# Side-chain changes in a minibinder for a Mog1p/PsbP-like protein

An aspartate in a proline-containing loop stands out at this site on the target, a Mog1p/PsbP-like protein from Chlamydomonadales: it is surrounded by arginine and aromatic side chains of a 94-residue minibinder. All structures and binding effects described here are computed, and none has been measured.

Target sequence: MTVPIPGAIVQRELWGGAVTCAVPARMLDVSDIRPVPDHQEVFLDSDADQALIFEIVEHDGAVADTDCGRHAFEDAAEGNEATSHTLEAVTSLEAAAVPNVPATAYKCLVQGRQMVRRGREAKDTEVMLAVLRFPQVQSDLLISLSTPAAAAESRSEATAIIAQVLATLEILDWRLFGAGSQ

Starting binder sequence: MEKEKFGKFEVYIFEGDLEILILLLKENRYFYFKFKDKKEFEEILKKVRDFWEENKDKKDANIEFFIFLRRFFRKYVRKHGPQNPDVEELLKRP

Backbone model:
Amino acid sequence: MTVPIPGAIVQRELWGGAVTCAVPARMLDVSDIRPVPDHQEVFLDSDADQALIFEIVEHDGAVADTDCGRHAFEDAAEGNEATSHTLEAVTSLEAAAVPNVPATAYKCLVQGRQMVRRGREAKDTEVMLAVLRFPQVQSDLLISLSTPAAAAESRSEATAIIAQVLATLEILDWRLFGAGSQ
Amino acid sequence: MEKEKFGKFEVYIFEGDLEILILLLKENRYFYFKFKDKKEFEEILKKVRDFWEENKDKKDANIEFFIFLRRFFRKYVRKHGPQNPDVEELLKRP
């Protein structure tokens, strides 16, 4: 166990049960309170200012596996309207870190910082971003965890959360990706 | 705005703004398309309507429409970028 768990974790069903994983119980499913776009599942703890986002995007075959982490991190910074961003590491993930996803899928974990705009302020945010590539279904699955950089032990807690998500992630219905059609 | 119901889906068409919002009534999930080109807007709207019309009497019409929308929407987002509509505000329009 990489982090003492002060609160419970729960199994969550994503996209109607097509995907499952374990998420901290303290995080609220945003779709319970407002509409979310279909390509996202969003979990939020507003007290901790922490967001866990699952996103399905089209696979871009022009982006090499060895570059997809950086590309996704930069896209996330743009979408967050970050005033600056620093990529700290991109690490290939071993199959054992994501044991319930096909071993042949390319997988990486990106770690970095983004100064995320909040009105007129920029907030120093630790971003962990996993990229799982499924070109056979023309899709990539992105999993991002954003945590305030000022929070004590933010890096170790974030690492434990995303490791738990990845270790428990299962894709139970591949039709979620719309495979087999143009 | 124009409103149509396709099974489990409620389709809102904002022709003046070239917007289409498709809401899954019970799941708080949506598909949103906005265009700058009226021809592209009309082509997309026609594809969505034609797909539902072709499949609406099938046993699994809602599932087939859902799969179609997911693939279609993700291609749209890839081409046009993510759009962040205020869905509640859109639903309040006359």
């Amino acid at each position: 166990m990489t982090v003492p768990i002060p609160g419970a974790i729960v199994q969550r069903e994503l996209w109607g049960g097509a995907v499952t994983c374990a998420v901290p119980a303290r995080m609220l499913d945003v779709s319970d309170i407002r509409p979310v776009p279909d390509h996202q599942e969003v979990f939020l703890d507003s007290d901790a200012d922490q967001a866990l986002i699952f996103e399905i995007v089209e696979h871009d075959g022009a982006v090499a596996d060895t570059d997809c982490g950086r590309h996704a991190f930069e896209d996330a910074a743009e979408g967050n309207e970050a005033t600056s961003h620093t990529l700290e590491a991109v690490t290939s993930l071993e199959a054992a870190a994501v044991p319930n996803v096909p071993a042949t899928a390319y997988k990486c974990l990106v770690q970095g910082r983004q100064m995320v705009r909040r009105g007129r302020e920029a907030k120093d945010t630790e971003v962990m971003l996993a990229v799982l590539r499924f070109p056979q279904v023309q899709s990539d699955l992105l999993i991002s965890l954003s945590t305030p950089a000022a929070a004590a032990e933010s890096r170790s807690e974030a690492t434990a959360i995303i490791a738990q998500v990845l270790a428990t992630l299962e894709i139970l219905d591949w039709r979620l990706f719309g495979a087999g059609s143009q | 705005m124009e409103k149509e119901k396709f099974g489990k889906f409620e389709v809102y068409i904002f022709e003046g703004d070239l917007e289409i919002l498709i809401l899954l009534l019970k799941e708080n999930r949506y598909f949103y398309f906005k265009f700058k080109d009226k021809k592209e807007f009309e082509e997309i709207l026609k594809k969505v309507r034609d797909f539902w019309e072709e499949n609406k009497d099938k046993k699994d019409a809602n599932i087939e429409f859902f799969i179609f929308l997911r693939r279609f929407f993700r291609k749209y987002v890839r081409k046009h970028g993510p759009q962040n509509p205020d869905v509640e505000e859109l639903l309040k329009r006359p």

That aspartate is target D38. Binder strand 4, carrying N28, R29, Y30 and F31, runs along its loop and pairs with the backbone of target V36 and D38. Binder helix 2 reaches across target D38 and H39 toward I56, E58, D60 and the target's C-terminal tail.

## 1. Y30->H

The mutation Y30->H, in strand 4 of the starting binder, is predicted to be very harmful. Y30 lies against target P35, V36 and P37 while its backbone pairs with the loop. With histidine, the binder cannot be placed reliably. The smaller, more polar ring probably suits this nonpolar patch less well.

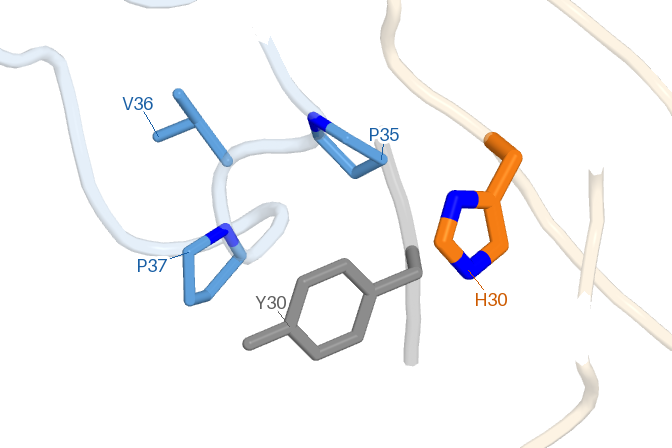
Y30->H beside target P35, V36 and P37, with the old side chain gray, the new one orange and target residues blue. Only one of the repeated predictions is pictured each time, with dashes for its possible hydrogen bonds; the description keeps to bonds found in a majority of the models.

## 2. N28->H

N28->H, also in strand 4, is predicted to be very harmful relative to the start. Histidine keeps the hydrogen bonds to the backbone of target S31 and V36, but loses asparagine's close fit against target S31, R34 and P35. Although binder F66 gains contact with target D38, the result suggests that a compact side chain matters here.

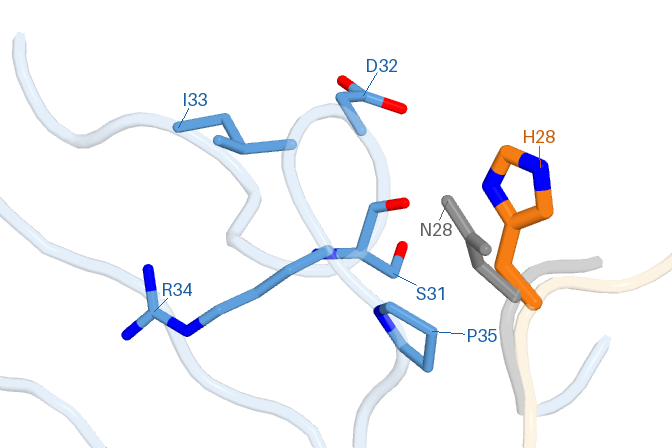
N28->H beside target S31, R34 and P35.

## 3. R29->L/F31->L

Together, R29->L/F31->L in strand 4 are predicted to be highly harmful. R29 forms salt bridges with target D38 and E41 and hydrogen bonds to the nearby backbone, while F31 rests against target D38. The double mutant has no dependable modelled placement. Lost charge pairing is a plausible cause, but the two effects cannot be separated.

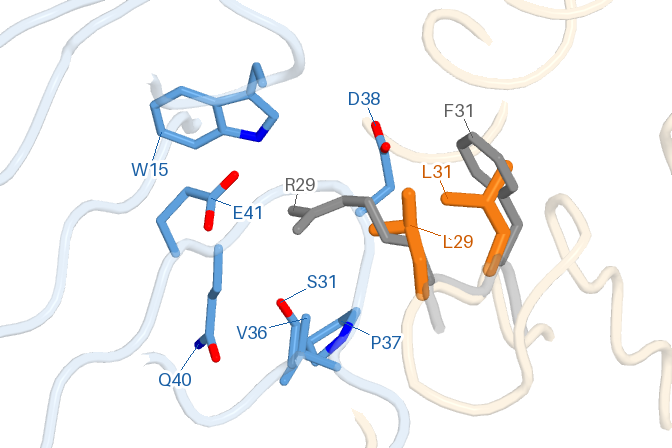
R29->L/F31->L laid onto the earlier design's pose, near target P37, D38, Q40 and E41.

## 4. F73->H

In helix 2, F73->H is predicted to be harmful. Phenylalanine leans on target H39, whereas histidine makes no lasting target contact. New interactions elsewhere, including a salt bridge from binder R78 to target E58, apparently do not make up for the lost nonpolar packing. The start remains the best design so far.

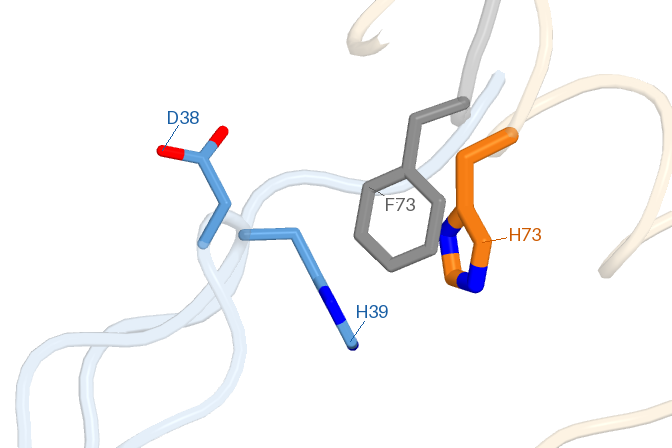
F73->H beside target D38 and H39.

## 5. F72->Q

F72->Q, in helix 2, is predicted to be helpful. Neither side chain holds a contact with the target, so any effect is probably indirect. Elsewhere, binder V77 now meets target H39, and binder R78 forms a salt bridge with target E58. Q72 is carried forward.

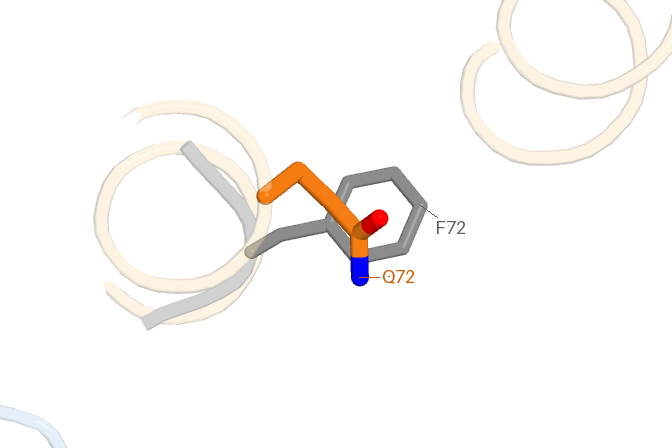
F72->Q, with no target residue near enough to be drawn.

## 6. E27->L/F31->Q

Added to the Q72 design, E27->L/F31->Q is predicted to be very harmful. Binder loop position 27 loses its faint contact with target S31, and Q31 hydrogen bonds to target D38 where the ring had rested. Binder R70 also stops packing against that aspartate. A polar bond may be a poor substitute for the ring, though either mutation could be responsible.

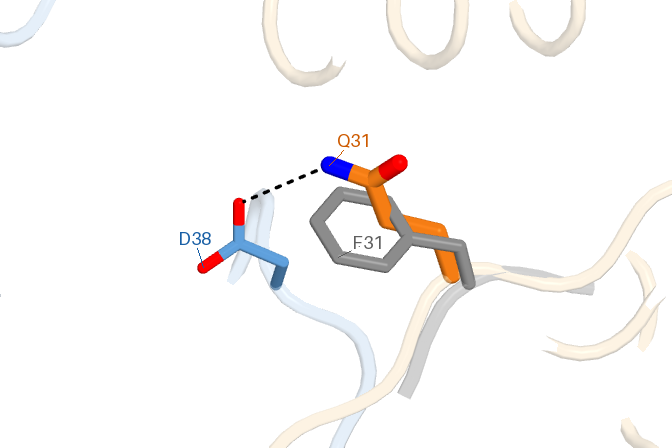
F31->Q beside target D38.

## 7. I67->L

I67->L, in helix 2, is predicted to be harmless, leaving the design about level with the best so far. A glancing contact with target G178 becomes one with target R175, and binder R70 shifts its packing from target D38 to L176. These similar side chains seem interchangeable at the interface edge. I67 is retained.

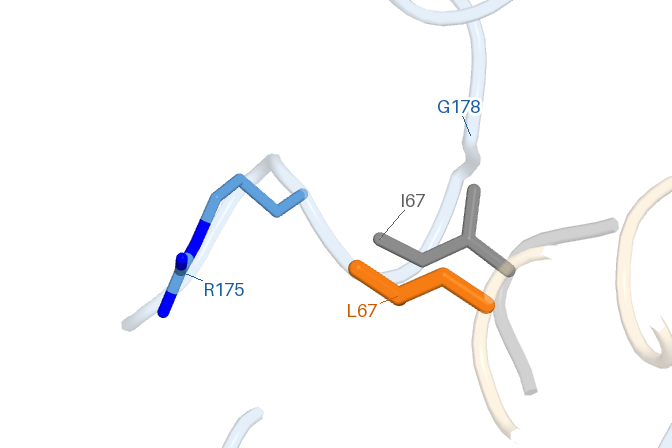
I67->L near target R175 and G178.

## 8. V77->T

The helix 2 mutation V77->T is predicted to be very harmful. Valine touches target H39, but threonine, which swaps a methyl for a hydroxyl, does not. Despite new polar contacts elsewhere, binder R29 loses its salt bridge to target D38 and binder F73 leaves target P37. The added polarity may disturb how the binder sits.

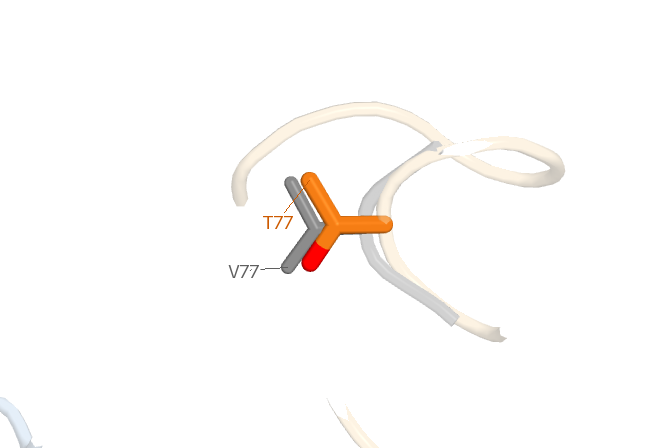
V77->T with the old binder laid onto the new pose and no target residue near enough to be drawn.

## 9. N28->K/R71->K

The pair N28->K/R71->K is predicted to be highly harmful. K28 keeps only its backbone pairing with target V36, giving up the fit against target S31, R34 and P35. In helix 2, R71 had grazed target G178 and A179, while K71 rests on target S181. The loss at position 28 resembles design 2, but its share is not isolated.

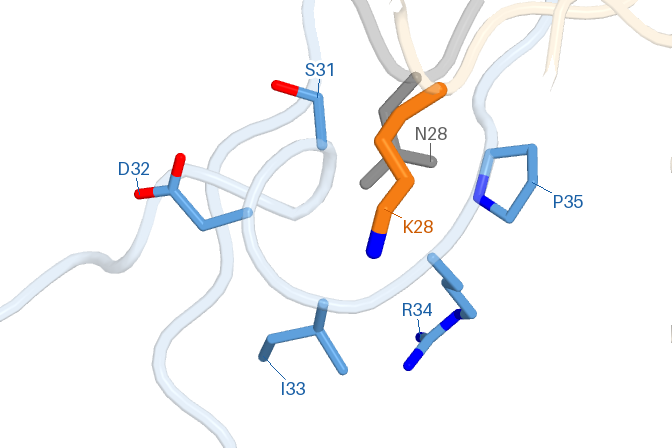
N28->K beside target S31, R34 and P35.

## 10. F31->D

F31->D, in strand 4, is predicted to be very harmful. The new aspartate still touches target D38, bringing like charges together, and the salt bridge from binder R29 to that residue disappears. Repulsion probably adds to the cost of removing the ring.

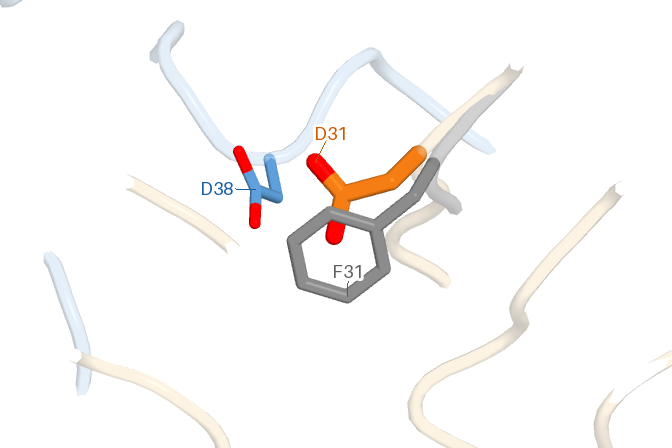
F31->D beside target D38.

## 11. R71->A

The truncation R71->A is predicted to be harmful. Arginine's light contact with target G178 and A179 is gone, and binder V77 parts from target H39. A long side chain may be useful near the target's tail, although such small changes explain the result only partly.

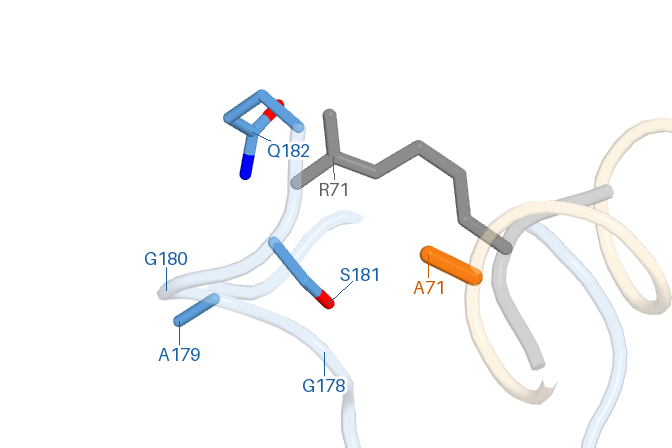
R71->A near the target's tail, G178 to Q182.

## 12. R74->I

R74->I, in helix 2, is predicted to be very helpful. Isoleucine keeps the contact with target I56 but gives up arginine's hydrogen bonds to the backbone of target L176 and F177. Binder K47, in helix 1, now bonds to the backbone of target Q182, and binder E64 pairs with target R175. A branched hydrocarbon plausibly suits target I56 and leaves room for binder R71, which now reaches the backbone of target F177. I74 joins Q72 in the best design so far.

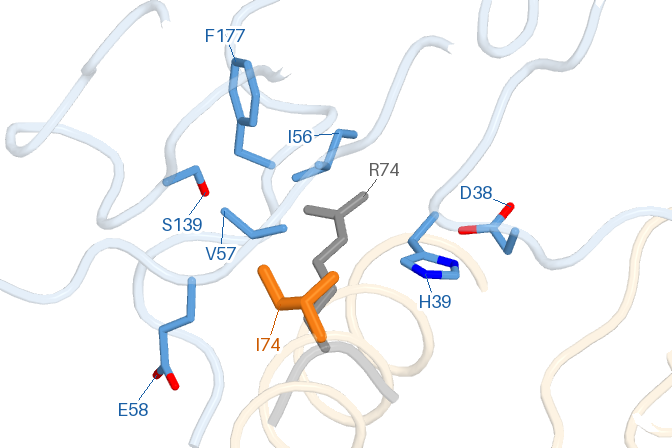
R74->I among target I56, V57, E58 and F177.

## 13. R71->Y

On this new background, R71->Y is predicted to be harmful. R71 hydrogen bonds to target S139 and the backbone of target V137, Q138, F177 and G178. Tyrosine lies along the tail and bonds only to target Q138, while binder K47 and K75 release target Q182. A lone hydroxyl seems unable to replace arginine's fan of hydrogen bond donors.

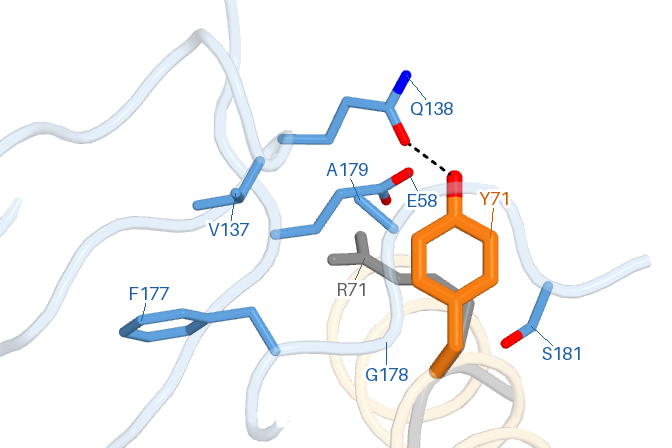
R71->Y among target V137, Q138, G178 and S181.

## 14. F73->L

F73->L is predicted to be harmless, with no clear gain over the best design so far. Phenylalanine covers target P37 and H39, and leucine covers target D38 and H39. Nonpolar contact with that histidine apparently needs no aromatic ring. The mutation is not adopted here.

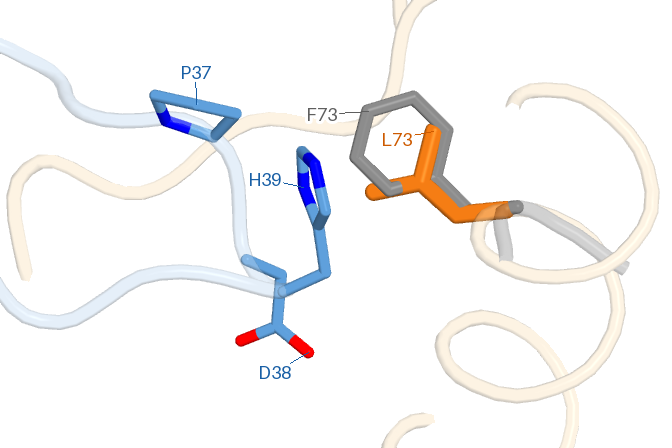
F73->L beside target P37, D38 and H39.

## 15. E27->A/F73->I

The combination E27->A/F73->I is predicted to be harmful. A27 skims target S31 much as glutamate did, but I73 loses target P37 and only brushes H39. Isoleucine branches closer to the backbone than leucine and may reach this surface less well, though a cost from A27 cannot be excluded.

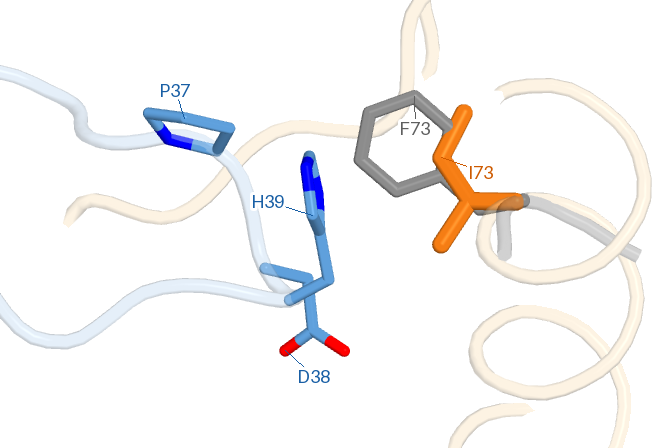
F73->I beside target P37, D38 and H39.

## 16. E27->Q/I74->K

E27->Q/I74->K is predicted to be very harmful. Q27 gains a backbone hydrogen bond to target S31, while K74 lies against target E58 instead of I56. Binder R71 loses its bonds to the backbone of target V137 and Q138. A long, positive side chain at position 74 may interfere with R71, consistent with design 12, but lysine is not tested alone.

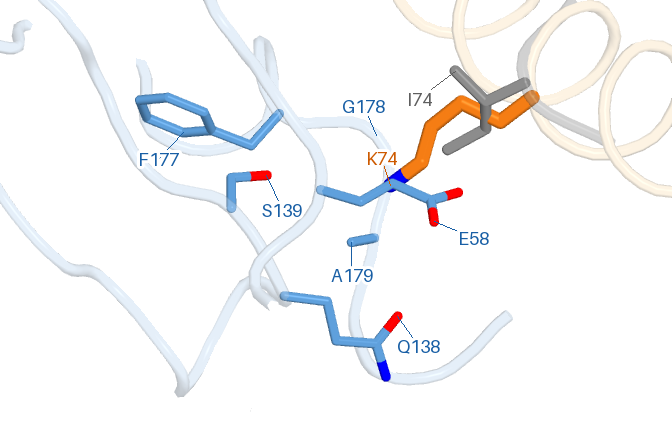
I74->K with the old binder laid onto the new pose, near target E58, Q138, S139 and F177.

## 17. F66->Q/F73->L

Within helix 2, F66->Q/F73->L is predicted to be helpful. F66 scarcely reaches target D38, whereas the amide of Q66 hydrogen bonds to it. L73 keeps contact with target H39 but not P37, and binder V77 moves off that histidine. Since F73->L alone changes little in design 14, the gain probably comes from Q66 or from the combination. Both mutations are kept.

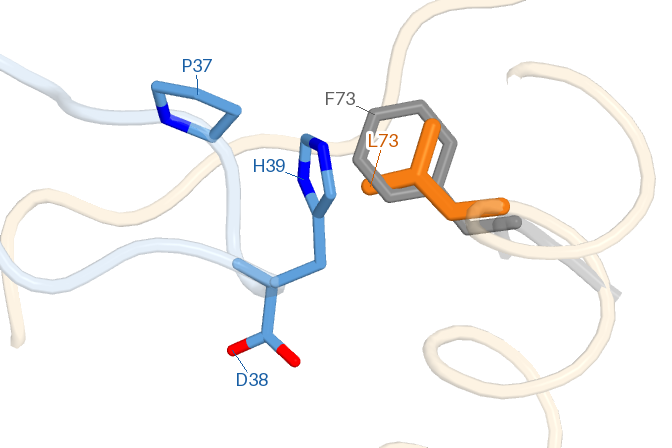
F73->L beside target P37, D38 and H39.

## What the predictions favor

Design 17 is the best overall and carries F66->Q/F72->Q/F73->L/R74->I. It is predicted to be far better than the start, and its interface is modelled with confidence.

Final binder sequence: MEKEKFGKFEVYIFEGDLEILILLLKENRYFYFKFKDKKEFEEILKKVRDFWEENKDKKDANIEFQIFLRRQLIKYVRKHGPQNPDVEELLKRP

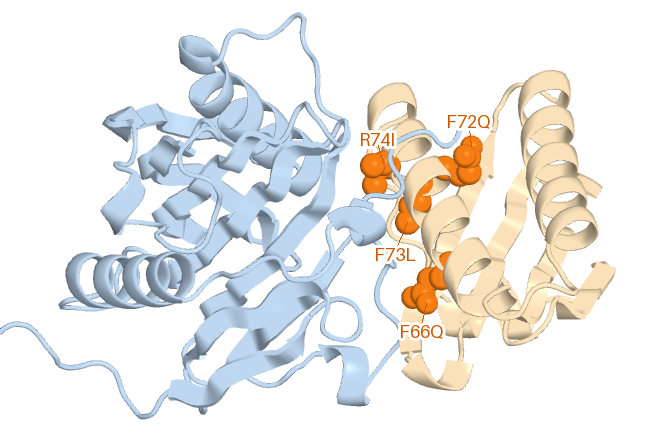
The final complex, with the target pale blue, the binder pale orange and side chains that differ from the start as orange spheres.

The predictions favor a binder strand paired with the target's D38 loop. On it, compact N28 fits against target S31, R34 and P35, Y30 covers the prolines, R29 pairs with target D38 and E41, and F31 flanks the aspartate. Binder Q66 and R70 supply further polar partners for target D38.

Along helix 2, they favor arginine at 71 to bond with the target backbone, leucine or phenylalanine at 73 against target H39, and isoleucine at 74 against target I56, V57 and E58. Glutamine is preferred to phenylalanine at 72, and valine to threonine at 77. Binder R78 pairs with target E58 and D60, though it is never varied.

The changes they disfavor are larger side chains at 28, histidine at 30 or 73, a negative charge beside target D38, loss of the arginine at 71, and a long, positive side chain at 74.